Designing a minibinder against a DUF3885 protein

The target is a DUF3885 domain-containing protein from Enterococcaceae, possibly a single domain of it: MNKKIRNIYLNYHHTYPLKENIRLELAHGTHSTQFENIENAKHRAMTLFNDVFKDSETVQIILFVSQYSKKTRITSFLQKNKFRVIDSFTTDSWKDYCIDTTTVLVIETKKENLRTAKLIDGLCYQDFYDHGKLRIKIPLVLYNFQDNLLLNIYDDRGCDIWSDNLVRQKEIYQKYNSWILEYDRKKISSYYDSIL

Its site is mostly loops, rich in aromatic and acidic side chains. The starting binder, our first lead, is a helical protein of 92 residues: MSDEEERVMRRLREEIPPGRAMPTKEEVDEVIRAIKNDEPIPEELLRNVMRARLRMGLPPEVRRKIVQLLSRGDLEELQRYLRELIEERRRR

Computed backbone of the complex, before any changes:
Amino acid sequence: MNKKIRNIYLNYHHTYPLKENIRLELAHGTHSTQFENIENAKHRAMTLFNDVFKDSETVQIILFVSQYSKKTRITSFLQKNKFRVIDSFTTDSWKDYCIDTTTVLVIETKKENLRTAKLIDGLCYQDFYDHGKLRIKIPLVLYNFQDNLLLNIYDDRGCDIWSDNLVRQKEIYQKYNSWILEYDRKKISSYYDSIL
Amino acid sequence: MSDEEERVMRRLREEIPPGRAMPTKEEVDEVIRAIKNDEPIPEELLRNVMRARLRMGLPPEVRRKIVQLLSRGDLEELQRYLRELIEERRRR
Repeated sequence: MNKKIRNIYLNYHHTYPLKENIRLELAHGTHSTQFENIENAKHRAMTLFNDVFKDSETVQIILFVSQYSKKTRITSFLQKNKFRVIDSFTTDSWKDYCIDTTTVLVIETKKENLRTAKLIDGLCYQDFYDHGKLRIKIPLVLYNFQDNLLLNIYDDRGCDIWSDNLVRQKEIYQKYNSWILEYDRKKISSYYDSIL
Repeated sequence: MSDEEERVMRRLREEIPPGRAMPTKEEVDEVIRAIKNDEPIPEELLRNVMRARLRMGLPPEVRRKIVQLLSRGDLEELQRYLRELIEERRRR
């Protein structure tokens, strides 16, 4: 894993505080039915995944695991024997929160071997306990190594996209401008409009 | 997951703005500091941090107590409980 990415997860837990971060709304509309909101979120998440990884042969998946993590069946979105753990480290940044050491695992798989639709379904349904489907129960971030880009679909409400590859980030900012979460629009636009 | 925990998590989700779904490290550090110093915590901030904690995993005993206190709305008792946990952990 890139040293800068490793340092982010040692210090910040996620990329939201970083000035380059773009936060996008996935579930559009607060008054639609739960099903319609989640299906919209899955559509936007899939669109972002396909764009972020369009030129990539591999996908890296960053998992945050502790001894009290709820069980998540990763073989529901990874093919057995077609992925590998390529990096691992521990962080104590969560220790003061009454959780023991967190293990950060980096898994690599070929894009064609990732069950992307199931993964996105599980991320978007995290908070919907009565639907009976897969739910991703541990924090998970997608990483494009070539662009040094993190895609964190944190639930049905939104995602964070971060990279220090500002060419790529500017493209995302312009292309997905209408998806920028309105709560964060002023901050995000202030930064990106100043450097376009 | 118990029916009580499901109701608490649903309530927490509804009370947290979409842009606040994940607390920052700075937000978590502020909650911890306020707990240690017995200072008031903005309810939205406390709820957001507790939701994140419940999602990441906690010892079953701790989880049950946090869920119980959130269900009752006993936020002052929740803060006292969390302070006790922090102090207990530091004794090790």

All structures and binding effects here are computed predictions, not measurements. Mutations are always in the binder, and their contact partners are in the target.

The first candidate changes arginine 20 to glutamate, isoleucine 32 to alanine, glycine 57 to tryptophan and arginine 89 to histidine. The originals respectively meet target Tyr183, Tyr97, Tyr68 (faintly) and the loop around Asp100. Predicted binding is much weaker than for the current lead. No reliable pose emerges, and no single mutation can be blamed.

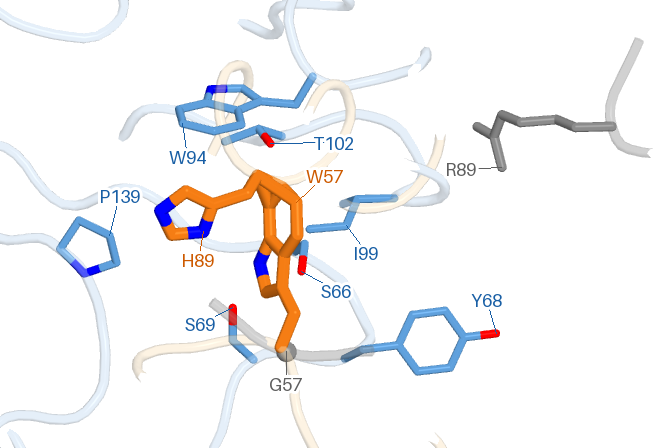
Arginine 89 to histidine and glycine 57 to tryptophan on the earlier pose, with old side chains gray, new ones orange and target residues, including Tyr68 and Ile99, blue. Each close-up shows one of several predicted models, with close polar atoms joined by dashes; the description keeps to bonds found in a majority of the models.

Next come aspartate 29 to tyrosine, isoleucine 32 to histidine, arginine 55 to methionine and glycine 57 to valine. The first two sit by target Tyr97 and the glycine by Tyr68, while the arginine bonds to Gln126, Tyr154 and Asp155. The computed verdict is much worse binding. The pose is uncertain, and losing the arginine's polar network may contribute.

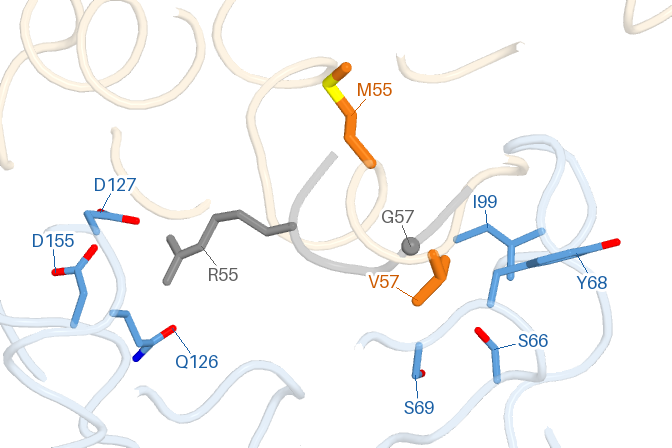
Arginine 55 to methionine and glycine 57 to valine on the earlier pose, near target Tyr68 and Asp155.

Another candidate changes proline 17 to glycine, methionine 56 to arginine, glycine 57 to glutamine and leucine 58 to isoleucine. The methionine rests on target Trp94, and the others graze Arg157 or the Tyr68 area. The modelled hold is far looser, with no dependable pose to explain why.

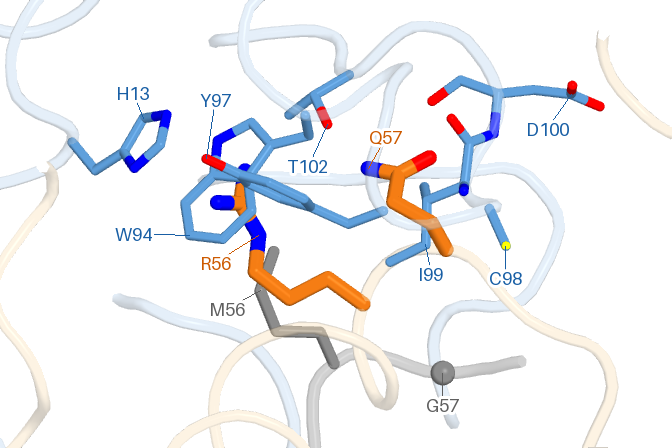
Methionine 56 to arginine and glycine 57 to glutamine on the earlier pose, near target Trp94 and Ile99.

Glycine 57 to tyrosine alone alters a loop residue that brushes target Tyr68. Predicted binding strength is far lower. The binder has no clear placement, suggesting that this loop cannot accommodate a large ring.

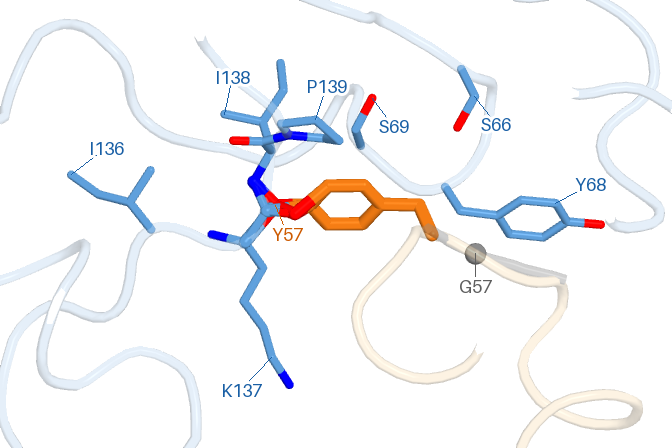
Glycine 57 to tyrosine, near target Ser66, Tyr68 and Ser69.

Arginine 55 to glutamine and arginine 89 to lysine replace the salt-bridge partners of target Asp155 and Asp100. Binding is predicted to worsen. The pose is unresolved, but neutral glutamine cannot keep a salt bridge, which may matter.

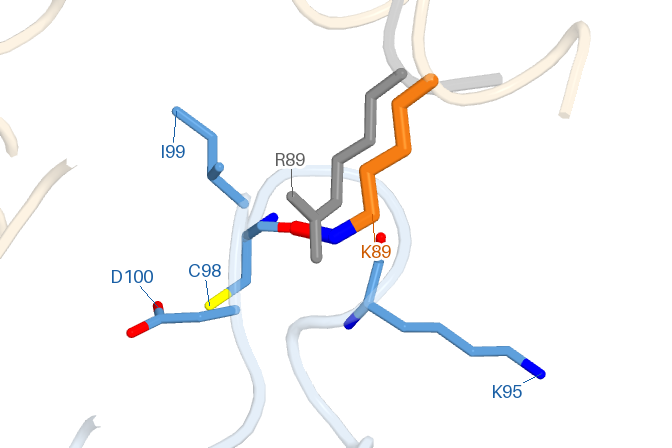
Arginine 89 to lysine, near target Cys98 and Asp100.

The next set is arginine 13 to asparagine, arginine 20 to lysine, proline 23 to threonine and leucine 54 to glutamine. Binder Arg13 pairs with target Asp127 and Asp156, and the others meet Tyr183, His14 and, faintly, Lys70. The expected hold is much looser. No trustworthy pose results, perhaps partly because those charge pairs are removed.

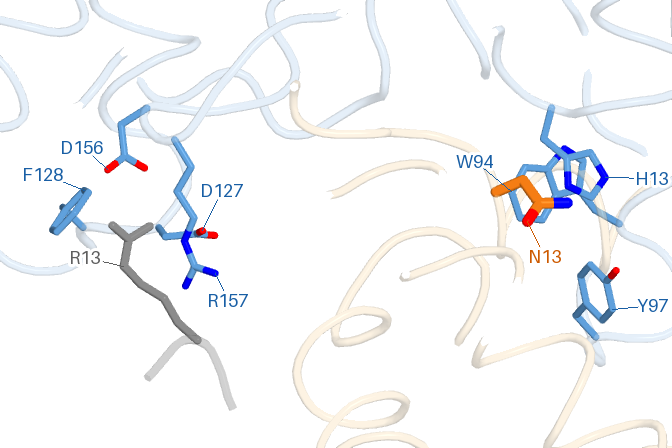
Arginine 13 to asparagine on the earlier pose, near target Asp127 and Asp156.

Glycine 19 to glutamate adds a side chain where the binder's loop backbone hydrogen-bonds to target Arg23. Predicted binding is stronger, and this becomes the current lead. The glutamate keeps that bond and lies against target Tyr183, which binder Arg20 releases. The new packing probably seats the loop better.

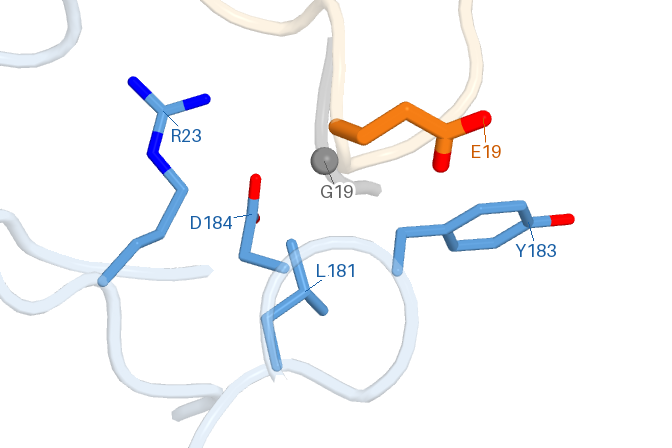
Glycine 19 to glutamate, near target Arg23 and Tyr183.

Methionine 22 to asparagine comes with lysine 25 to arginine, methionine 56 to phenylalanine and leucine 58 to proline. Their respective contacts include target His14, Asn11, Trp94 and, lightly, Tyr68. Computed binding worsens sharply. Without a settled pose, the cause stays open.

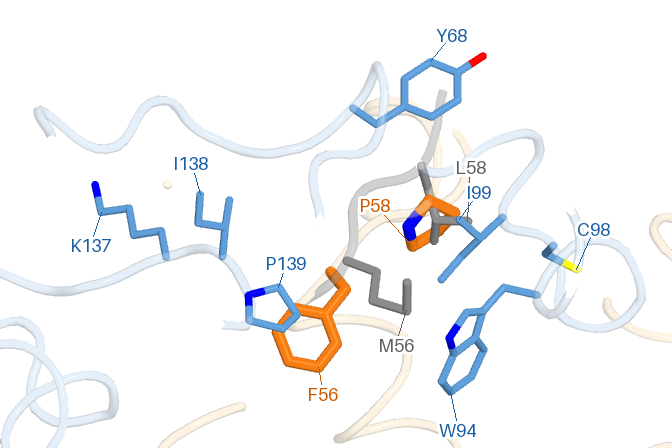
Methionine 56 to phenylalanine and leucine 58 to proline, near target Tyr68 and Trp94.

Glutamate 6 to leucine changes a first-helix residue lying against target Tyr129. Judged against the current lead, the predicted hold is far looser. The pose becomes uncertain. The position may need a polar or acidic group, though the packing contact alone does not explain this.

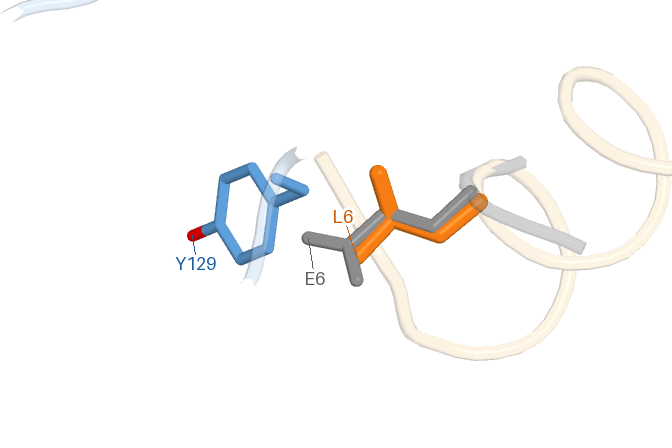
Glutamate 6 to leucine, beside target Tyr129.

Methionine 22 to asparagine, now alone, shortens a loop side chain touching target His14 and Tyr154. Modelled binding strength is much lower. Only the Tyr154 contact survives, so lost packing against His14 is a likely cost in this setting.

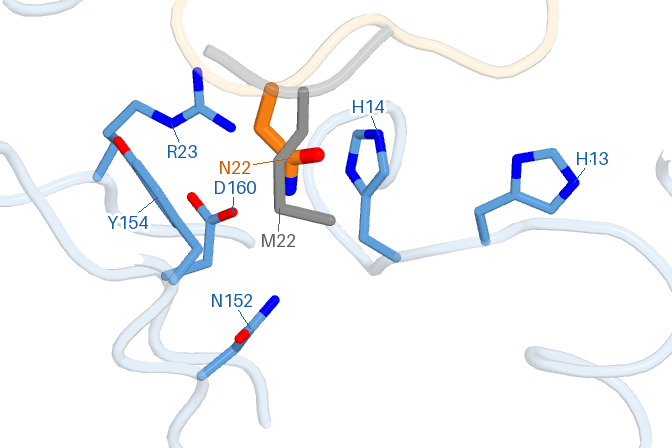
Methionine 22 to asparagine, near target His14 and Tyr154.

Another candidate combines lysine 25 to phenylalanine, methionine 50 to valine, proline 59 to tyrosine and proline 60 to phenylalanine. The lysine meets target Asn11 and Tyr12, the methionine Tyr97, and both prolines Tyr68. The predicted verdict is much worse binding. Placement is unclear, possibly because the prolines shape the turn into the fourth helix.

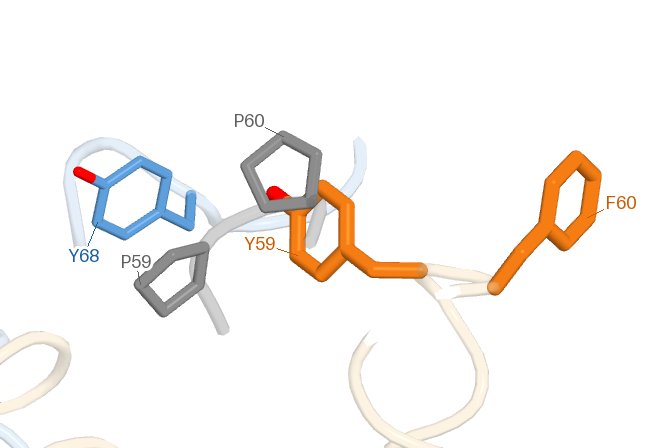
Proline 59 to tyrosine and proline 60 to phenylalanine on the earlier pose, beside target Tyr68.

Proline 18 to glutamine joins methionine 50 to phenylalanine, arginine 53 to tryptophan and glycine 57 to tyrosine. The proline touches target Arg157, the next two touch Tyr97, and the glycine skims the Tyr68 loop. The computed hold is far looser. There is no reliable pose, and the tyrosine, unfavorable alone earlier, may be reason enough.

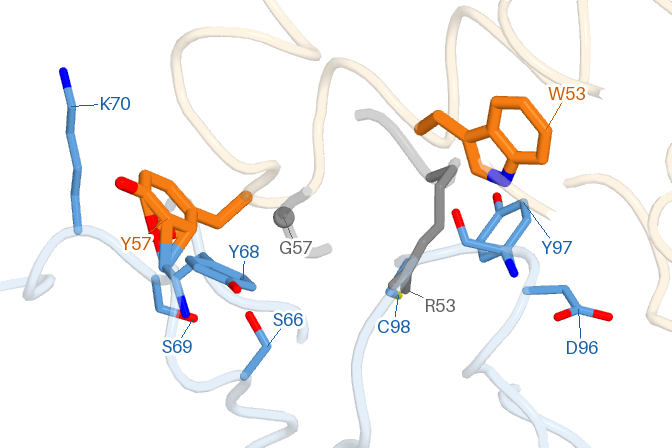
Glycine 57 to tyrosine and arginine 53 to tryptophan, near target Tyr68 and Tyr97.

Next are lysine 25 to arginine, arginine 53 to isoleucine, leucine 58 to proline and leucine 85 to threonine. The lysine meets target Asn11 and Tyr12, the old arginine meets Trp94 and Tyr97, and the leucines make little or no contact. Predicted binding is stronger, and all four carry forward. Binder Arg25 hydrogen-bonds to target His13 and Tyr97, while the isoleucine rests on Tyr97, the proline meets Ile99 and the threonine grazes Cys98. A better fit around this target loop may explain the joint gain.

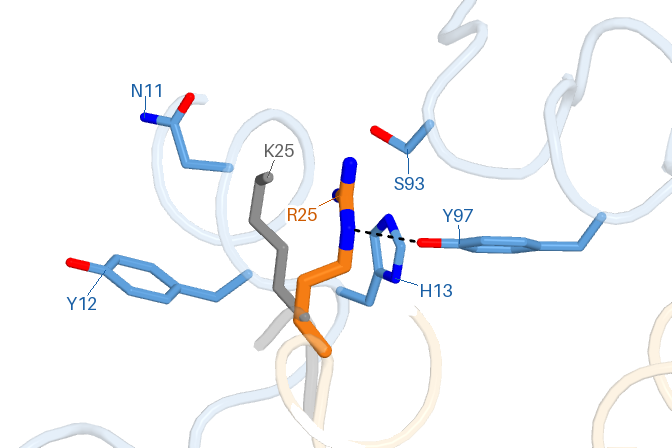
Lysine 25 to arginine, near target His13 and Tyr97.

Methionine 22 to asparagine returns with isoleucine 32 to phenylalanine, methionine 56 to lysine and glycine 57 to leucine. Their respective contacts include target His14, Tyr97, Trp94 and Ser66. Computed binding improves, making this the current lead. The asparagine's backbone bonds to target Arg23, the phenylalanine keeps Tyr97, the lysine meets His13 and Ile99, and the leucine adds packing against Ser66 and Ser69. Changed surroundings may offset the asparagine's earlier cost, though no mutation's share is isolated.

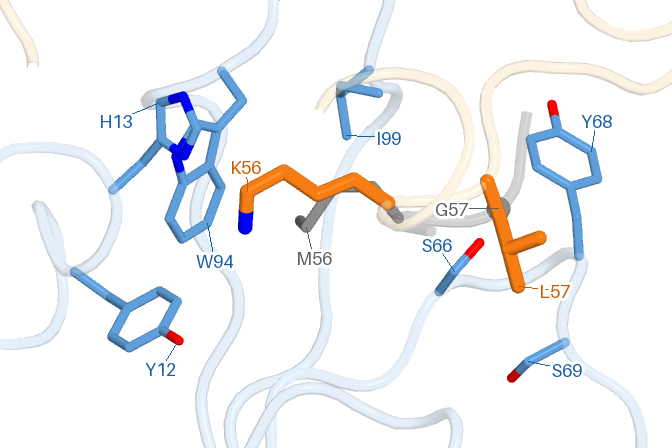
Methionine 56 to lysine and glycine 57 to leucine, near target His13, Ser66 and Ile99.

Aspartate 29 to valine replaces a hydrogen-bond partner of target Tyr97, alongside asparagine 48 to serine at a position without steady contact. The modelled hold is firmer, and both are kept. The valine only brushes Tyr97 and the serine stays out of contact, but binder Asn22 gains a hydrogen bond to target Asp160, and binder Thr24 and Val28 reach target Pro17 and Trp94. The benefit may therefore be indirect.

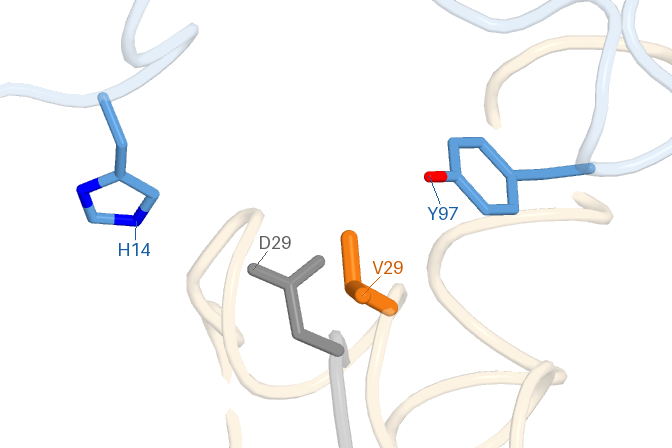
Aspartate 29 to valine, near target His14 and Tyr97.

Arginine 7 to leucine and arginine 89 to alanine replace one residue grazing target Tyr129 and another engaging Cys98 and Asp100. Predicted binding is about level with the current lead, which stays. The leucine settles against Tyr129 while the alanine loses contact, so the effects may cancel or both be small.

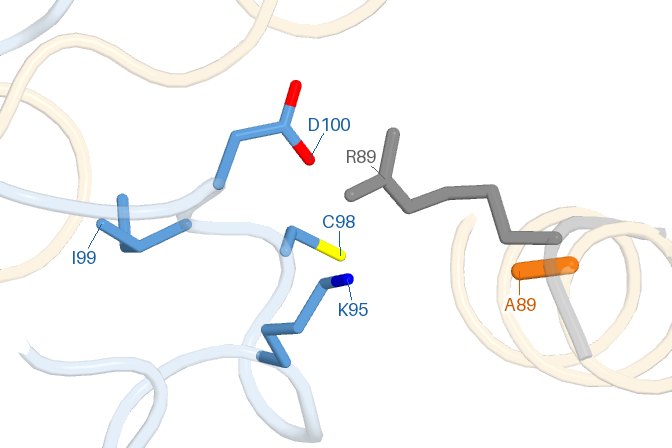
Arginine 89 to alanine, near target Cys98 and Asp100.

The best design overall, predicted to bind far better than the start, is: MSDEEERVMRRLREEIPPERANPTREEVVEVFRAIKNDEPIPEELLRSVMRAILRKLPPPEVRRKIVQLLSRGDLEELQRYLRETIEERRRR

Its mutations leave the binder with Glu19, Asn22, Arg25, Val29, Phe32, Ser48, Ile53, Lys56, Leu57, Pro58 and Thr85.

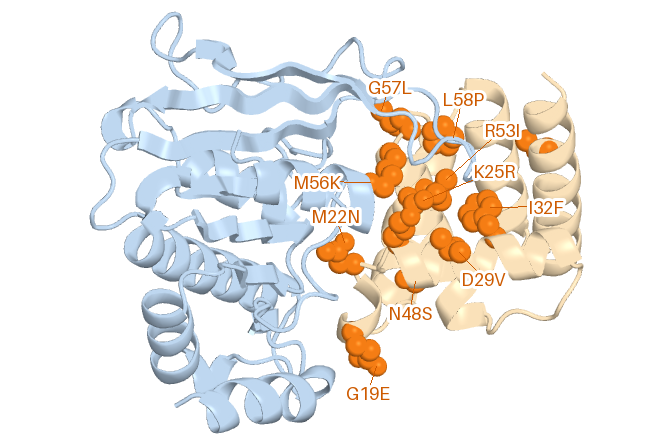
The final complex, with the target pale blue, the binder pale orange and mutated side chains as orange spheres.

The predictions favor a binder that combines charge pairing with nonpolar packing. Binder Arg13 and Arg51 pair with the acidic patch of target Asp127, Asp155 and Asp156, while binder Arg55 supplies hydrogen bonds nearby. Binder Val28, Phe32, Ile53, Pro58 and the long chain of Lys56 cover target Trp94, Tyr97 and Ile99, and binder Leu57, Pro59 and Pro60 fit the target's Tyr68 loop. These preferences rest mostly on modelled contacts and grouped mutations.

Single mutations support glutamate at binder positions 6 and 19, beside target Tyr129 and Tyr183. The predictions disfavor leucine at position 6, large aromatics at 57 and, less certainly, replacing binder Arg13, Arg55 or the prolines at 59 and 60. Asparagine at 22 is unfavorable alone and appears in a favored design only alongside other interface changes.